The target is a bacterial transcriptional regulator of the PadR family. The site spans a helical surface, the neighbouring strands and an arginine-rich loop, and the binder is a helical miniprotein of 65 residues.

Target sequence: MFMPYMKSHRATLDRELKKGSAELLVLSLLEGRPRHGYEISQMIELRSEGAVRFNVASFYPLLYRLEKRGWIVGRWVEKAGQRRRRYYRLTAQGKQTLKEQQSTWLQFVAAMQRITGLRHA

Starting binder sequence: SREARRVRRYARKARAIARRLESGTLGSRREEDFALFKLYILRRFLKRRLGPDHPLVRRLTRVLR

All structures and binding effects described here are computed, with no measurement behind them.

In the starting model, the binder's second helix lies across target Y38, V56 and Y60 and reaches W76 on a strand. The binder's C-terminal end sits beside target R83 and R85. Each mutant is made from, and compared with, the working design, meaning the best sequence so far.

F37L leaves predicted binding about where it was. In the middle of the binder's second helix, F37 rests against target G37, Y38, S41, V56, F59 and Y60. Leucine gives up S41 and V56 but keeps the rest, while binder R44 and L42 pick up contacts with those two residues. A smaller hydrophobic side chain seems adequate, though it brings no advantage, and F37 stays.

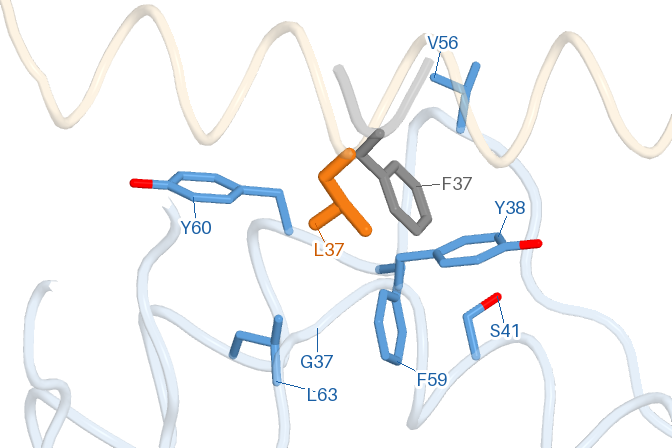
Binder F37L, with the old side chain in gray, the new one in orange and target residues including Y38, V56, F59 and Y60 in blue. Throughout, dashed lines are the polar contacts of just the one model drawn; the discussion ignores those that don't recur across predictions.

E3R/K38F is inferior by the score. Binder E3, in the first helix, has no steady contact with the target, whereas K38, in the second, touches target V56. The mutant cannot be placed on the target with confidence, so there are no new contacts to explain the decline or assign it to either mutation.

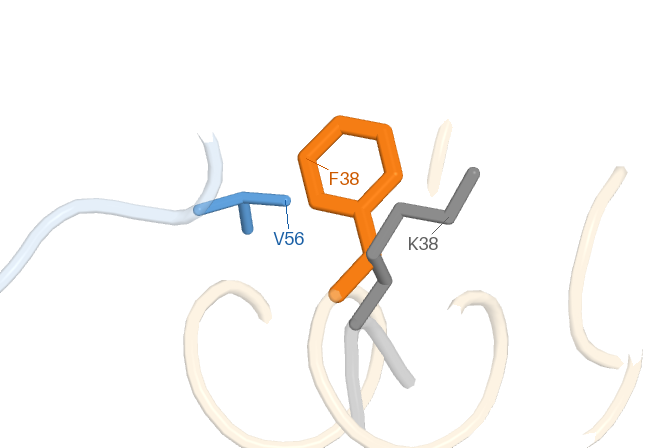
Binder K38F beside target V56.

With R30M/R65H, computed binding is essentially unchanged. Methionine loses binder R30's salt bridge to target E67, but it also removes a positive charge near target R86 and settles against Y60, W76 and R86. At the binder's terminus, histidine trades a backbone hydrogen bond with target R83 for contact with Q82. Gains and losses may cancel, and neither mutation is kept.

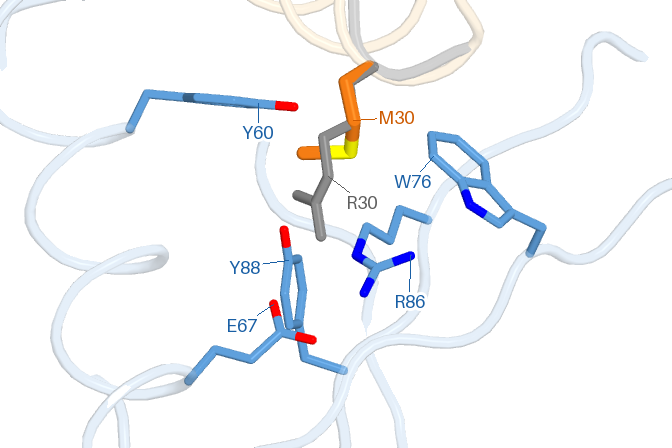
Binder R30M among target Y60, E67, W76, R86 and Y88.

R29D/F34I improves the modelled interface greatly. Binder R29, early in the second helix, holds a positive charge close to target R84. Aspartate turns that pairing into a salt bridge and adds a hydrogen bond to target W76. At binder position 34, isoleucine keeps the phenylalanine's contact with target Y60 but not V56. Nearby, binder D33 gains a hydrogen bond to target Y88 and contact with R86, although binder R30 and E32 lose their salt bridges to target E67 and R83. Relief of charge repulsion is a plausible cause, but the mutations arrive together and their effects cannot be separated. This mutant becomes the working design.

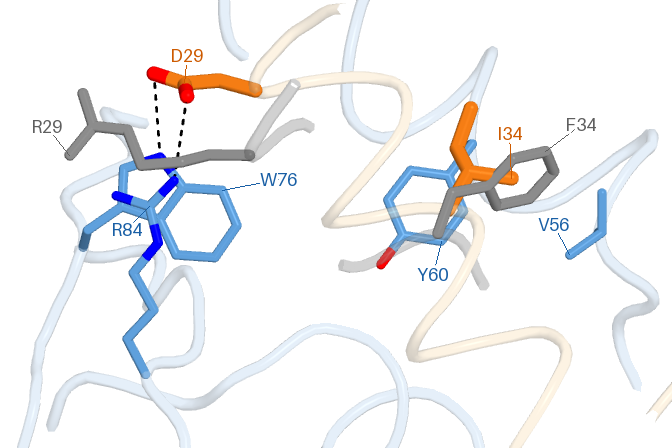
Binder R29D/F34I with target V56, Y60, W76 and R84.

R65D is expected to be a weaker binder. In the working design, the backbone of terminal R65 forms hydrogen bonds with target R83 and R85, and aspartate retains only the one to R83. An acid might seem suited to these arginines, yet it forms no salt bridge here.

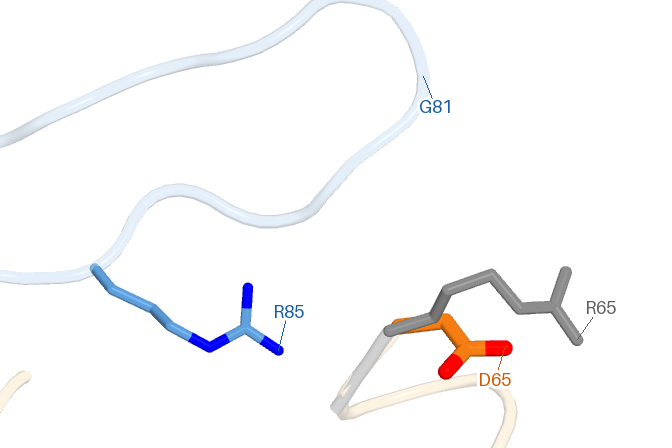
Binder R65D near target G81 and R85.

Computed binding goes down sharply with E32G/R65Y. Binder E32 lies against target W76 and pairs with R84, while binder R65 supplies the terminal hydrogen bonds. No reliable bound arrangement emerges for the mutant. Glycine removes the acidic side chain and may loosen the second helix, but the tyrosine could equally be responsible.

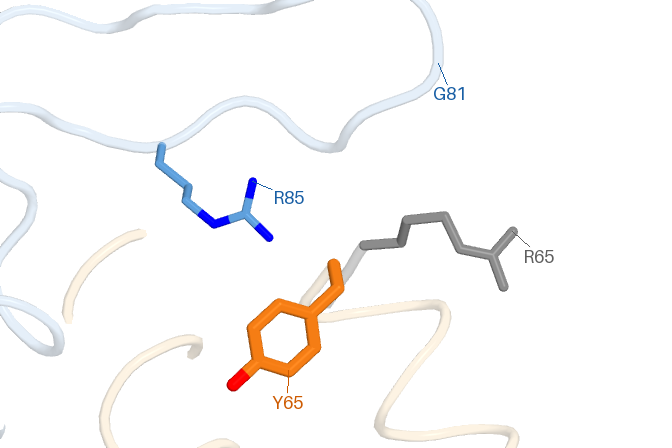
Binder R65Y near target G81 and R85, with the mutant laid onto the earlier design's pose.

L64E is far inferior by the score. Binder L64, in the third helix, hydrogen-bonds to target R85 through its backbone, and with glutamate the binder's placement becomes uncertain. Glutamate could in principle make the same bond, so this contact does not explain the result. Perhaps a hydrophobic side chain is needed to hold the end of the helix in place.

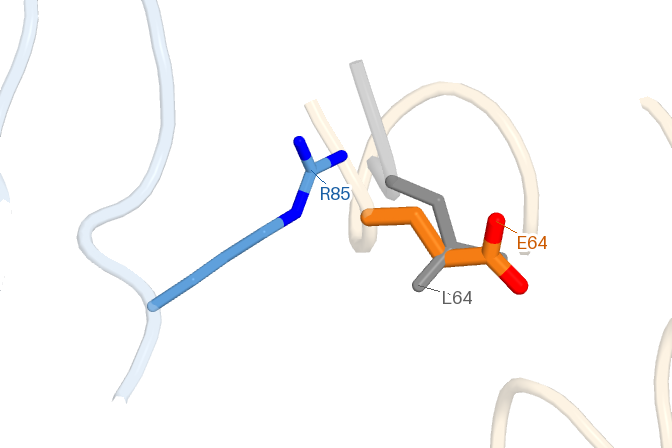
Binder L64E beside target R85.

With R30Y/K38D, the modelled interface deteriorates severely. Before and after, binder position 30 touches target Y64 and binder position 38 touches target V56. The only contact lost is between binder Y40 and target H36, which hardly accounts for so large a drop.

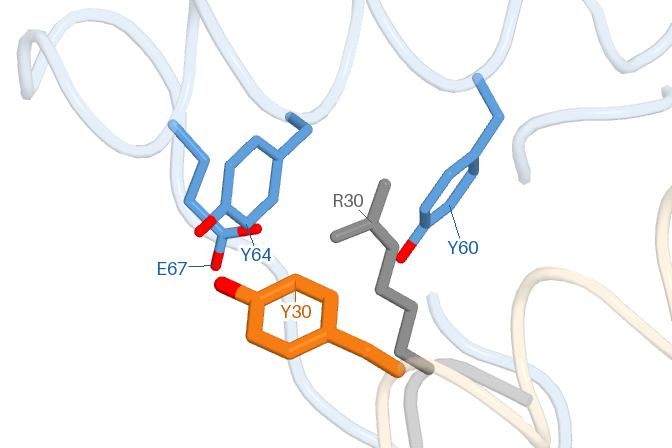
Binder R30Y with target Y60, Y64 and E67.

D29R/R65A is expected to be a much weaker binder. Arginine at 29 still lies against target W76 and R84, but without the aspartate's hydrogen bond and salt bridge, and binder D33 loses its hold on target R86 and Y88. Alanine only grazes the target around R83 and R85, where binder R65 makes hydrogen bonds. The result fits a preference for an acid at 29, although the terminal mutation may also contribute.

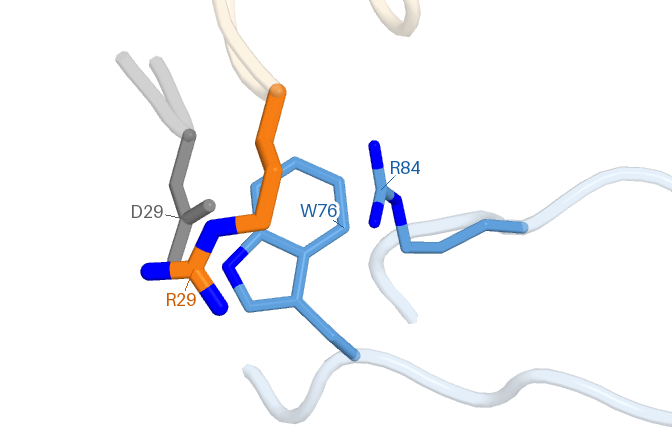
Binder D29R against target W76 and R84.

R65W on its own sends computed binding far down. Tryptophan makes only glancing contact with target G81, Q82, R83 and R85, and the terminal backbone hydrogen bonds disappear. Binder Y40 also loses target H36, and binder R44 its hydrogen bond to target Q42. The side chain at 65 apparently influences whether the backbone can settle against the loop.

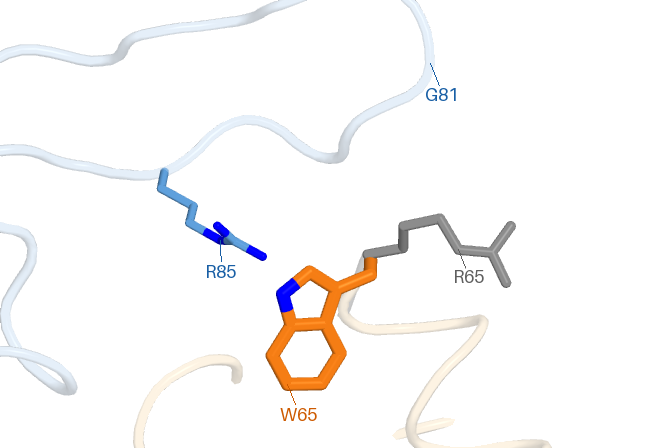
Binder R65W near target G81 and R85.

L21D/F37G is greatly inferior by the score. In the binder's first helix, aspartate replaces L21's backbone hydrogen bond to target R83 with a salt bridge. Glycine, however, vacates the whole patch covered by binder F37, leaving just a faint contact with target Y60, and binder D33 loses its hydrogen bond to that tyrosine. Lost packing and a more flexible helix are likely causes, though this pair does not isolate them.

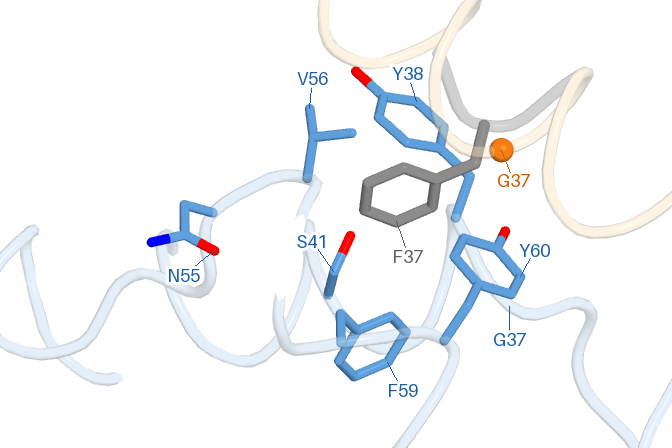
Binder F37G with target residues including G37, Y38, V56, F59 and Y60.

D29E makes no appreciable difference to predicted binding. The longer acid keeps the hydrogen bond and packing with target W76 but loses the salt bridge to R84. This suggests that the bridge itself is dispensable, and that bonding to W76 or avoiding a positive charge here may matter more. The working design retains D29.

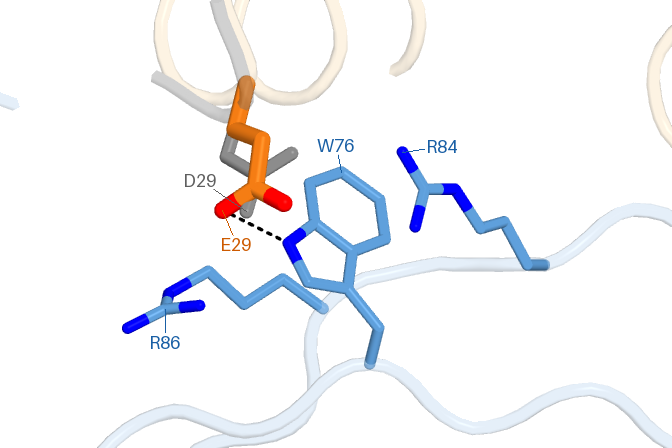
Binder D29E with target W76, R84 and R86.

F37W/R44M makes the modelled interface deteriorate. Tryptophan still covers target G37, Y38, V56 and F59 and reaches N55, but it lacks the phenylalanine's contacts with S41 and Y60. Further along the second helix, binder R44 has a salt bridge with target E45 and a hydrogen bond to Q42. Methionine makes neither and merely brushes target Y38. Either the bulkier ring or the missing charge pair could be responsible.

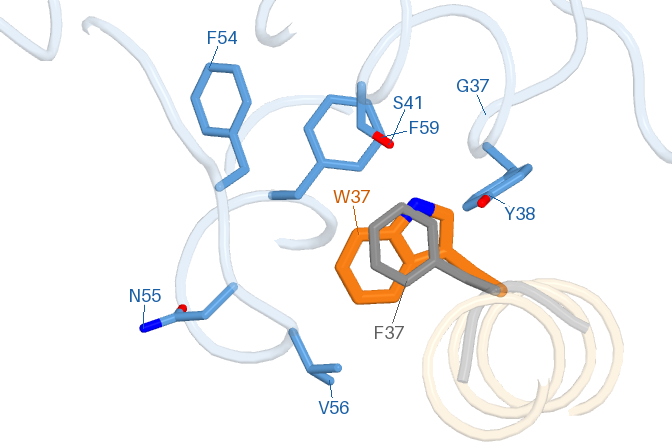
Binder F37W with target residues including G37, Y38, N55, V56 and F59.

V63D comes out about level by the score. This position in the binder's third helix hydrogen-bonds to target R83 through its backbone, and aspartate does so just as valine does. The added charge finds no salt-bridge partner on the target, and V63 stays.

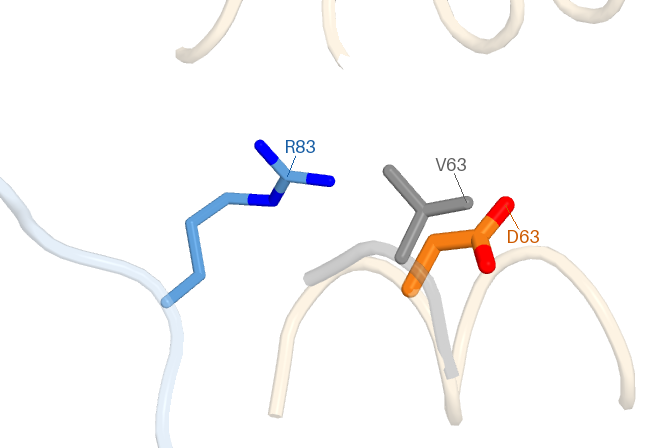
Binder V63D beside target R83.

With Y40E, computed binding goes up. Binder Y40, on the second helix, leans on target H36 and Y38 and hydrogen-bonds to R85. Glutamate gives up H36, keeps Y38 and forms a salt bridge with R85. As this is a single mutation, the gain belongs to it, probably because a charged partner suits the arginine better than a neutral hydroxyl does. E40 joins the working design.

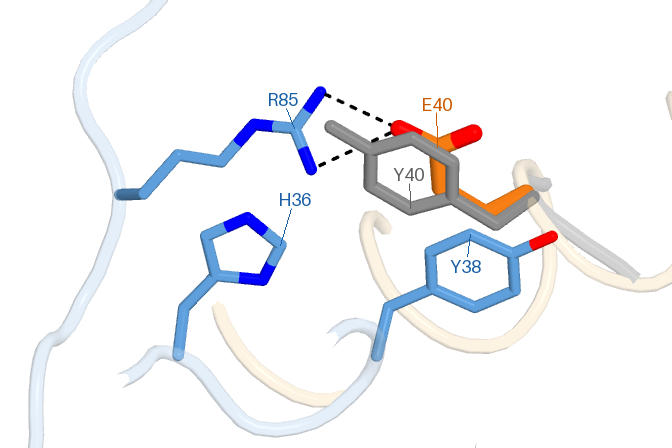
Binder Y40E with target H36, Y38 and R85.

I41E/L64F is superior by the score. Binder I41, in the second helix, rests on target Y38 and V56. Glutamate leaves Y38, lies along N55 and V56, and hydrogen-bonds to the V56 backbone, which an isoleucine side chain cannot do. At binder position 64, leucine's backbone bond to target R85 gives way to one with the backbone of R83, and the phenylalanine stacks against R85. Binder L36 and F37 also gain contact with target R85 and N55, respectively. Either mutation could account for the gain, and both enter the working design.

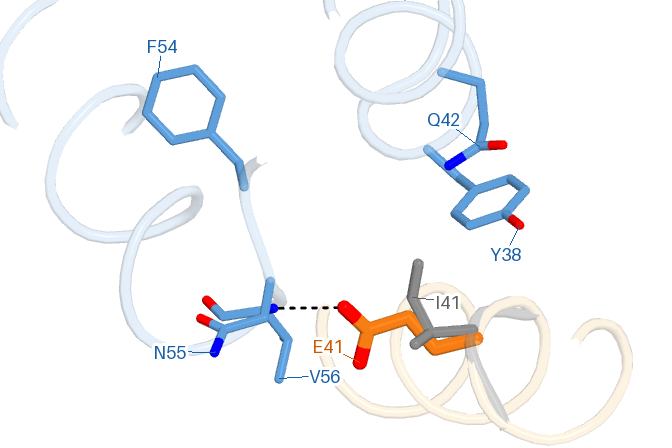
Binder I41E with target Y38, Q42, F54, N55 and V56.

F37W/K38Y is expected to be a far weaker binder. Tryptophan keeps most of the contacts of binder F37, losing target S41 and N55 and adding L63. Tyrosine sits against target V56, which binder K38 only skims. The contacts do not explain a drop this large. Two bulky neighbours may crowd the helix against the target, and neither mutation is kept.

The best design overall is the starting sequence with R29D/F34I/Y40E/I41E/L64F. It is far superior to the start by the score, and its interface is predicted with confidence.

Final binder sequence: SREARRVRRYARKARAIARRLESGTLGSDREEDIALFKLEELRRFLKRRLGPDHPLVRRLTRVFR

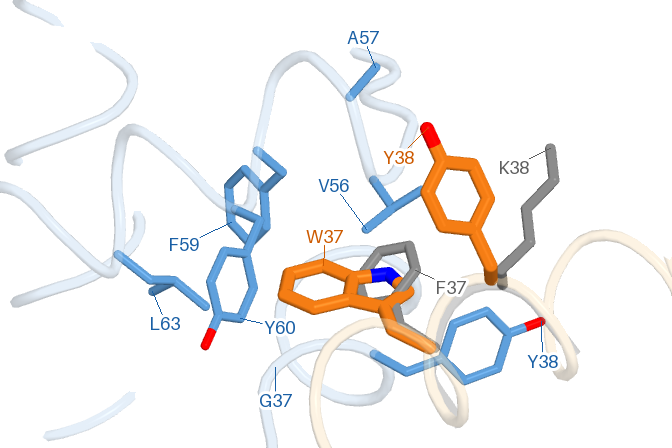
Binder F37W/K38Y with target residues including Y38, V56, F59, Y60 and L63.



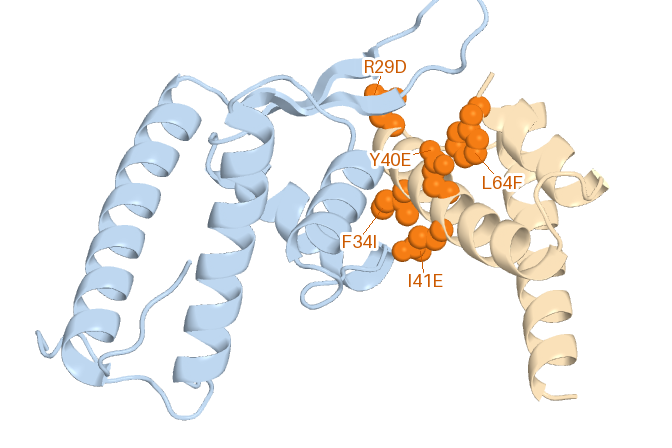
The final complex, with the target in pale blue, the binder in pale orange and the side chains that differ from the start as orange spheres.

The predictions favor a binder whose second helix presents a hydrophobic centre flanked by acids. Phenylalanine at binder position 37 covers the patch around target Y38, F59 and Y60, and leucine does about as well, with binder I34 alongside. On one flank, aspartate or glutamate at 29 suits target W76 and R84, supported by binder E32 and D33. On the other, glutamate at 40 pairs with target R85, glutamate at 41 reaches the backbone of target V56, and arginine at 44 pairs with target E45. At the binder's C-terminus, the models favor backbone hydrogen bonds to the target around R83 and R85, with a hydrophobic residue at 64.

The clearest things to avoid, according to the predictions, are glutamate at binder position 64 and aspartate or tryptophan at 65. Arginine at 29, glycine at 32, glycine or tryptophan at 37, and an aromatic or acidic residue at 38 also look unfavorable, though the evidence for each comes only from paired mutations.